# Designing a minibinder against a heavy-metal-associated domain

The target is a heavy-metal-associated domain-containing protein from Methylobacillus, possibly just one domain of it.

Target sequence: MMQTAHFKVTGMSCGACANTVKGVLLALDGVKNAEVALDSAETTVDYDEFHVSPTDMISAVTHVGFGICSAATIDMAD

Starting minibinder, 75 residues: MSDRGRSAEFERFVEEQAQRFGRRLLRLSRRKGVDAREHVRRFIAAAEEAERGEDAAEAMASLRERSDRILREAS

Structure prediction before any mutation:
């Protein structure tokens, strides 16, 4: 099943940084698409949950030197 | 075959090189346990230098060469 994860990625100072992060995410088996917005630091990843997890994405981005955390969508359940 | 100017073609080239670099470096570093952080910093510095270059063709060639060198050192 394809899922979508949202992250905030920090430490991106230029377009090359954002595109490096995109390349890292796309290298993960199961990632189908990744969009990285430099100006808002927002990242959206479409993935197959049976092959990759948000934890794997966080680990990969951290491994290459960028900060990353889950960008929880505001859910009015609170 | 556009000769429209440095900014559009150059930006696309840098985007493609950065995505290629991130993809290849991650795969290499997961197999070999290489410290990817330093290699990423070197690539980002090279990309910033290329953006400051006056000759777009020379800047693109230099970035590609430096990217490939960094990846060879990681392999």
């Amino acid at each position: 099943m394809m899922q979508t994860a949202h992250f905030k990625v920090t430490g991106m100072s230029c377009g090359a940084c954002a595109n490096t992060v995109k390349g890292v995410l796309l290298a993960l088996d199961g990632v189908k698409n990744a969009e990285v917005a430099l100006d808002s630091a927002e990242t959206t990843v479409d993935y197959d949950e049976f092959h990759v997890s948000p934890t794997d994405m966080i680990s990969a981005v951290t491994h290459v030197g960028f900060g990353i955390c889950s960008a929880a969508t505001i859910d009015m359940a609170d | 075959m556009s000769d429209r100017g440095r900014s559009a073609e150059f930006e696309r080239f840098v985007e493609e090189q950065a995505q290629r670099f991130g993809r290849r470096l991650l795969r290499l570093s997961r197999r070999k346990g290489v410290d990817a952080r330093e290699h990423v910093r070197r690539f980002i510095a090279a990309a910033e230098e290329a953006e400051r270059g006056e000759d777009a063709a020379e800047a693109m060639a230099s970035l590609r060469e430096r990217s490939d060198r960094i990846l060879r050192e990681a392999s």

The site spans two helical stretches of the target, A16 to A27 and A60 to V64, along with loop residues S13, C14, L28, G65 and F66. The binder faces it with two helices. All structures and outcomes here are inferred from computer predictions, not measured. Each candidate is made from the best design so far, called the baseline, and compared with it.

1. Does A36I make the binder hold the target more tightly or more loosely? More loosely, the prediction says. In the binder's second helix, A36 rests against target H63 and V64, whereas isoleucine keeps only V64. Binder I44 also shifts from target A16 to F66, suggesting that the bulkier side chain changes how the helix sits.

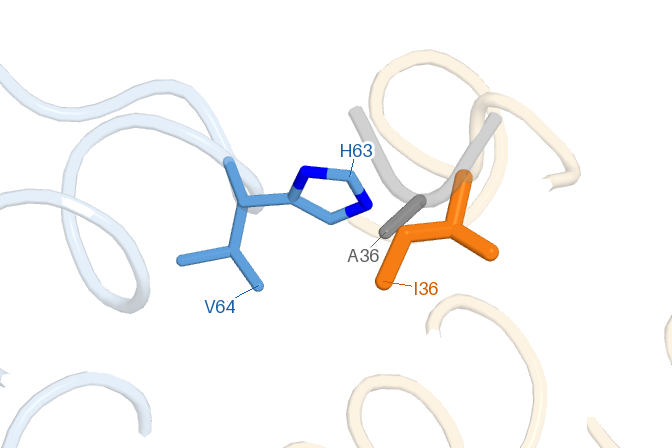
A36I beside target H63 and V64, with the old side chain gray, the new one orange and target residues blue. Throughout, dashed lines are the polar contacts of just the one model drawn; the text goes by what most predictions agree on, which may be fewer bonds.

2. Would Q19V/R30L make the binder better? Probably, yes, and this first-helix pair enters the baseline. Valine gives up glutamine's hydrogen bond to target N19 but still lies against N19, K22 and G23. Binder R30 only grazes target L28, and its replacement has no steady contact. Elsewhere, binder R23 gains a backbone-to-backbone hydrogen bond with target G23, and binder R27 reaches target A27. The helix may settle closer, though neither substitution can take sole credit.

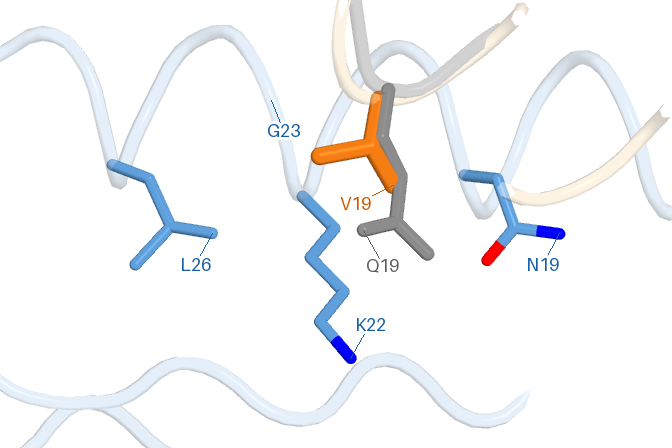
Q19V beside target N19, K22, G23 and L26.

3. Does V19R undermine what the baseline already does well? Yes, it is predicted to. Arginine keeps target G23 but loses N19 and K22. The new backbone hydrogen bond disappears, as do the contacts of binder L26 and R27 with target A27. A long side chain here may hold the helices apart.

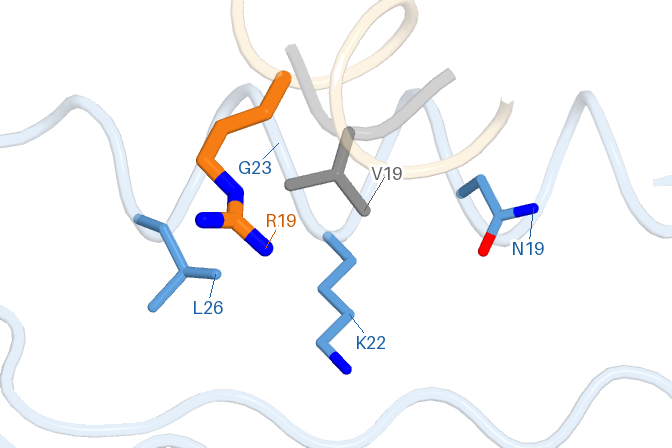
V19R beside target N19, K22, G23 and L26.

4. Is binding tighter or looser with R37M? Looser, in the model. In the second helix, binder R37 lies across target V64 and G65. Methionine retains only G65, and binder R27 leaves target A27. Arginine's reach or polar tip may suit this spot, where a target helix ends.

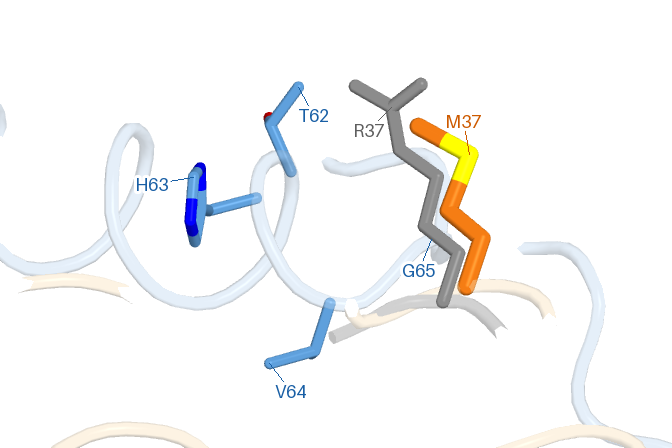
R37M beside target T62, H63, V64 and G65.

5. Would F43L improve the binder? Probably not; it looks far worse. Either residue at this second-helix position only brushes target T20, yet binder R23 loses its backbone hydrogen bond, and binder L26 and R27 lose target A27. Phenylalanine may support the interface indirectly by bracing the binder's own helices.

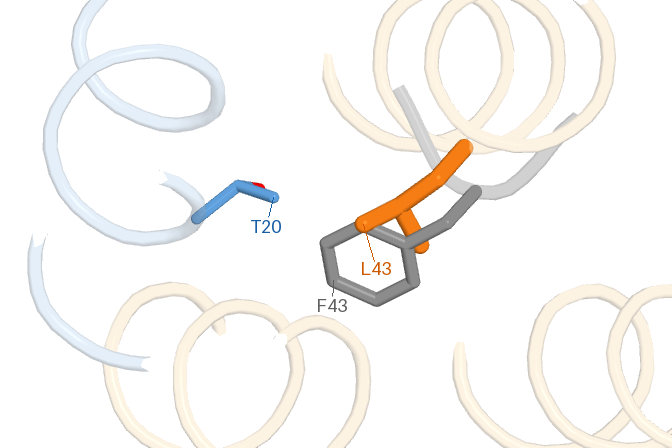
F43L beside target T20.

6. Does A47E weaken the baseline's hold? Yes, by prediction. Binder A47, in the second helix, scarcely reaches target A16, while glutamate presses against it and hydrogen-bonds to target T20. However, binder E15 moves from target N19 to K22, and binder V19 trades target N19 and K22 for L26. The local gain seems to come at the first helix's expense.

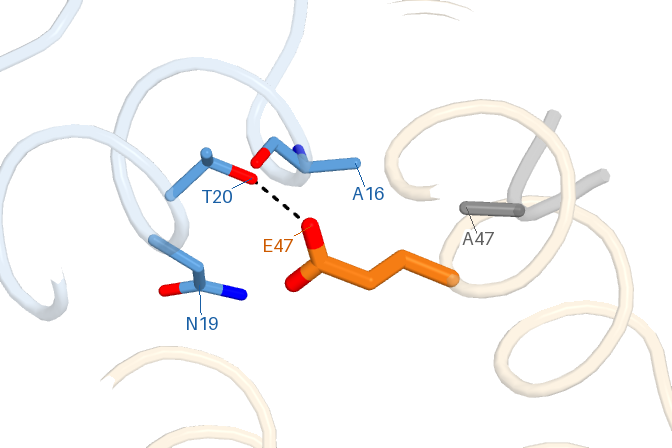
A47E beside target A16, N19 and T20.

7. Does the R37L candidate bind more tightly or more loosely than the baseline? More loosely, as computed. Leucine only skims target V64 and G65, and both the backbone bond to target G23 and binder R27's contact with target A27 vanish. As with methionine, a shorter, nonpolar side chain seems a poor substitute for arginine.

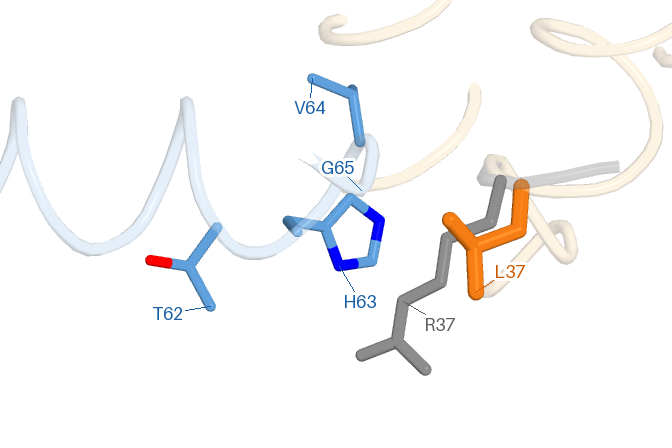
R37L beside target T62, H63, V64 and G65.

8. Would A36K make a better binder? Probably not; it looks worse. Lysine gives up alanine's contact with target V64 and hardly meets H63. Together with the isoleucine result, this suggests limited room at binder position 36.

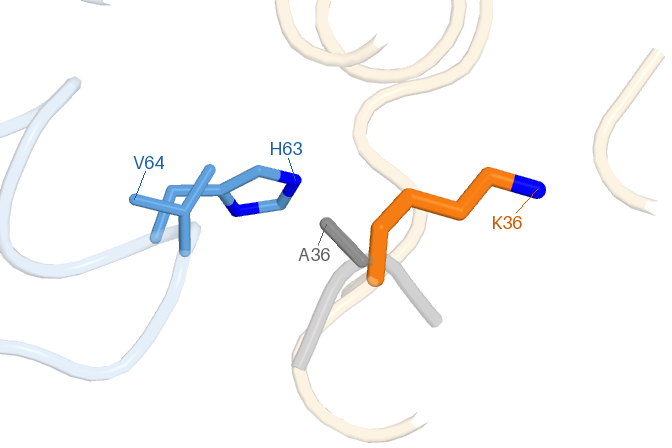
A36K beside target H63 and V64.

9. Does A18S undercut the baseline? No, it is predicted to build on it, and the substitution is carried forward. In the first helix, serine sits against target A16 and N19 just as alanine does. A small hydroxyl group may suit the polar surroundings of target N19, but the unchanged contacts do not explain the gain.

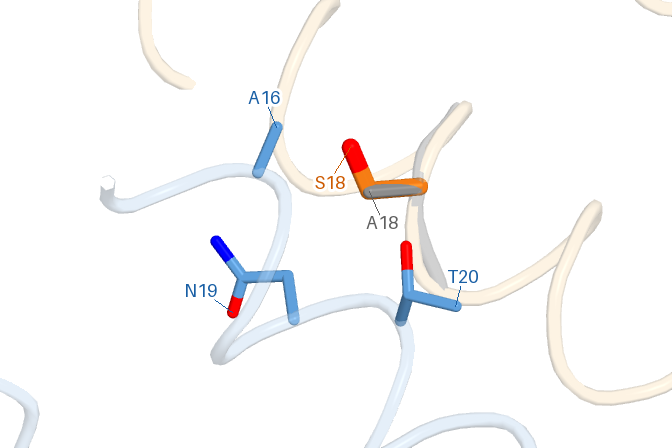
A18S beside target A16, N19 and T20.

10. Does V19R/A47L tighten or loosen binding? It loosens predicted binding greatly. Leucine makes fuller contact with target A16. Arginine touches target G23 and L26 but brings its positive charge near that of target K22. Binder R23 loses both its hydrogen bond and its packing with target G23, and binder L26 loses target A27. V19R is already unfavorable alone, and repulsion may contribute, but the share due to A47L is unknown.

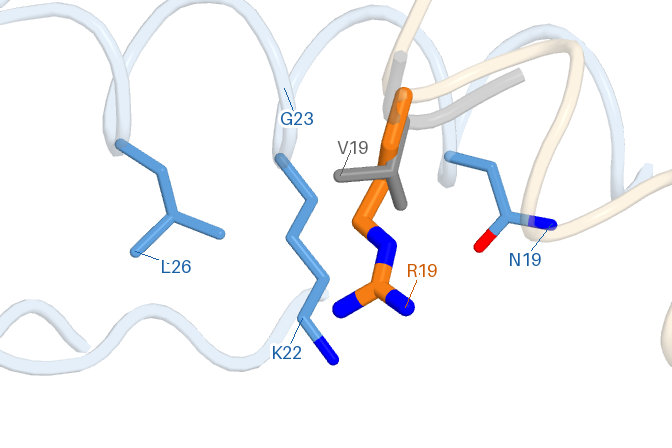
V19R beside target N19, K22, G23 and L26.

11. Would E15V/F43I help? Probably not; it looks much worse. In the first helix, binder E15 lies against target N19 and forms a salt bridge with K22. Valine cannot pair charges and only grazes N19, while isoleucine at binder position 43 has no steady target contact. Binder S18 loses target A16, binder V19 slides from target N19 and K22 to L26, and binder L26 picks up target H63. The lost charge, the lost ring or both could be responsible.

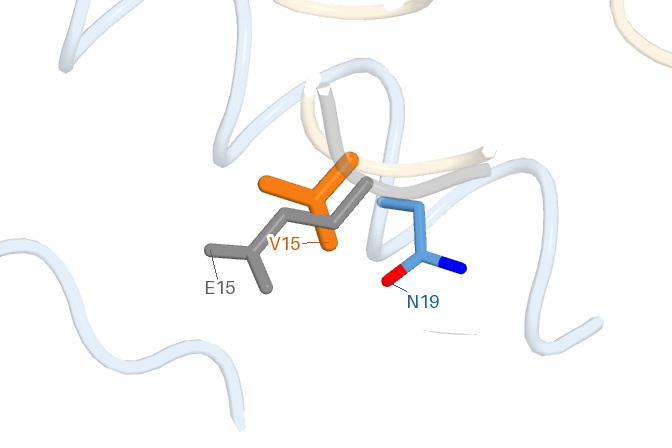
E15V beside target N19, with the old binder laid onto the new pose.

12. Does S18K/V19Q undermine the baseline? Yes, severely, according to the prediction. Binder S18 and V19 together cover target A16, N19, K22 and G23, but this candidate cannot be placed reliably enough to compare contacts. Lysine may crowd a spot suited to small residues, although its effect cannot be separated from the return to glutamine.

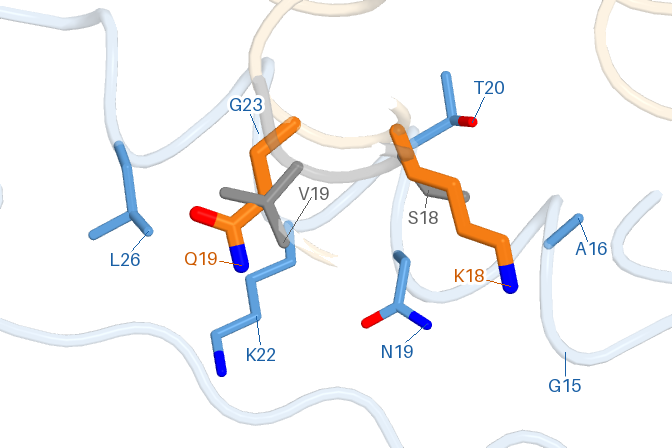
S18K/V19Q beside target A16, N19, K22, G23 and their neighbors.

13. Is the hold tighter or looser with V40M? Neither; it is expected to bind about as well, so the baseline stays. In the second helix, methionine keeps valine's contacts with target V64 and F66 and adds T20, which binder F43 now also rests against. This nonpolar patch seems to accept either side chain, with no clear reward for extra contact.

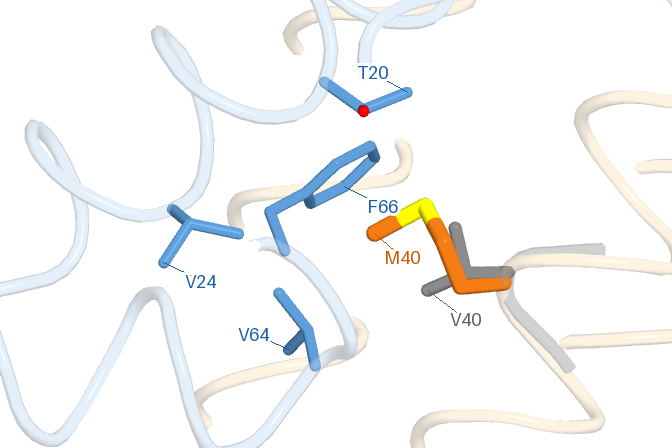
V40M beside target T20, V24, V64 and F66.

14. Would A36G make the binder better? Probably not; it looks unchanged, and alanine stays. Glycine only brushes target H63 and V64, and binder S29 no longer leans on H63, while binder V40 gains target T20. Across the substitutions at position 36, smallness appears to matter more than alanine's own contacts.

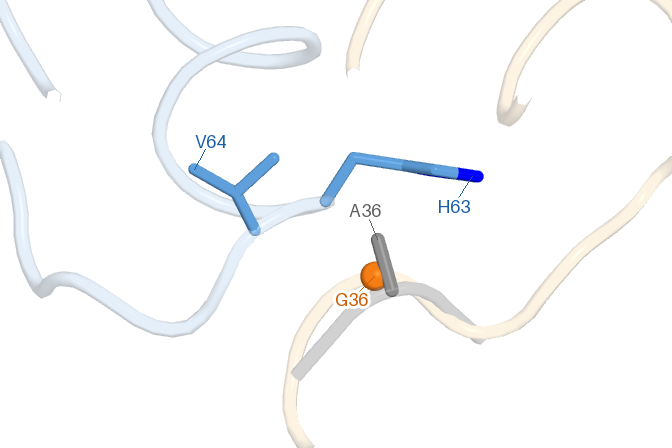
A36G beside target H63 and V64.

15. Does L26A erode what the baseline does well? No, it keeps pace in the model, though it is not adopted. In the first helix, leucine covers target V24, A27, L28 and A60, while alanine reaches only V24. Binder S29 also loses its hydrogen bond to target H63, and binder R37 leaves target V64. The contacts do not explain why this costs so little.

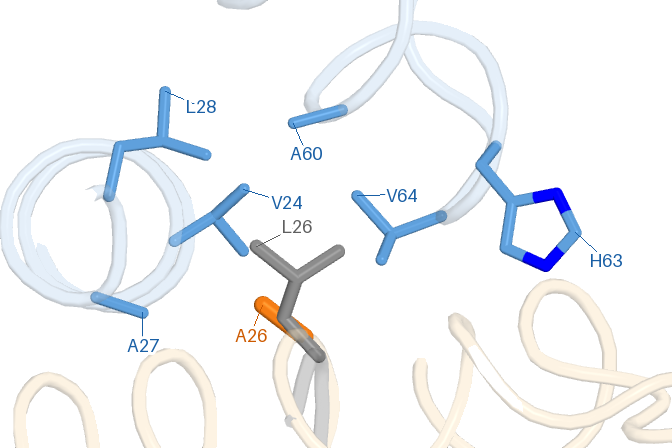
L26A beside target V24, A27, L28, A60, H63 and V64.

16. Does the L26Y candidate bind more tightly or more loosely? More tightly, by prediction, and it becomes the baseline. Tyrosine keeps all of leucine's partners and adds target H63, although binder S29 stops packing against that histidine. The broad ring may bridge the nonpolar patch and H63 in a way that leucine and alanine do not.

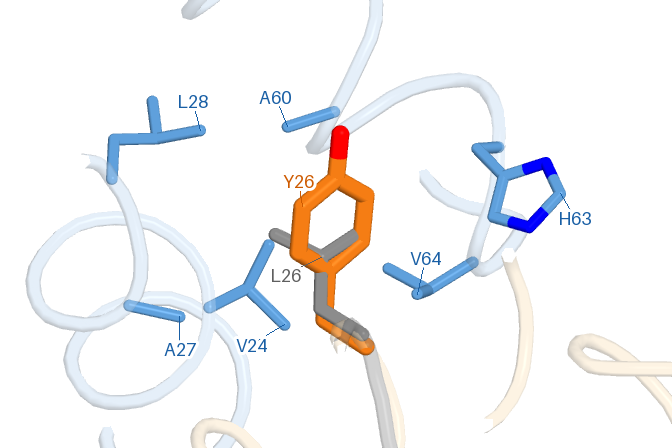
L26Y beside target V24, A27, L28, A60, H63 and V64.

The best design overall carries A18S/Q19V/L26Y/R30L. It is predicted to be far better than the start, with a confidently modelled interface.

Final sequence: MSDRGRSAEFERFVEEQSVRFGRRLYRLSLRKGVDAREHVRRFIAAAEEAERGEDAAEAMASLRERSDRILREAS

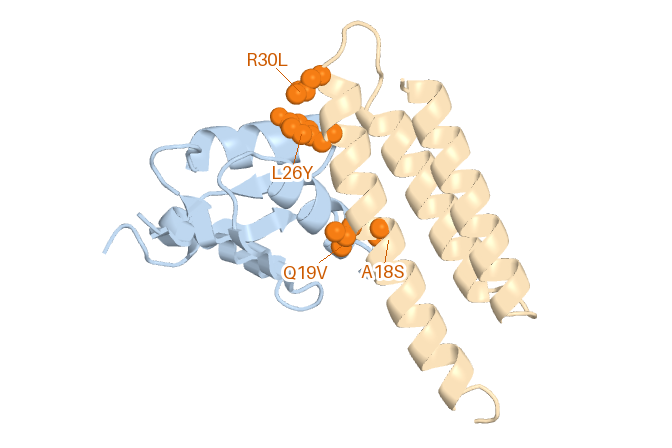
The final complex, with the target pale blue, the binder pale orange and the side chains of A18S/Q19V/L26Y/R30L as orange spheres.

What does this target want from a binder? Along the first helix, the predictions favor a small serine at position 18 against target A16 and N19, a compact valine at 19 against target N19 and K22, and an aromatic tyrosine at 26 spanning target V24, A27, L28, A60 and H63. Hydrogen bonds from the backbone of binder R23 to target G23, and from binder S29 to target H63, accompany this arrangement. Binder E15 and L30 are reasonable to keep, though neither is tested alone.

Along the second helix, the predictions favor a small residue at 36, a nonpolar one at 40 against target V64 and F66, and arginine at 37, which in the final model hydrogen-bonds to the backbone of target T62. Binder I44 covers target A16 and C17, and binder F43 appears important despite having little contact with the target. The predictions argue against arginine at 19, bulk at 36, methionine or leucine at 37, loss of the ring at 43 and glutamate at 47.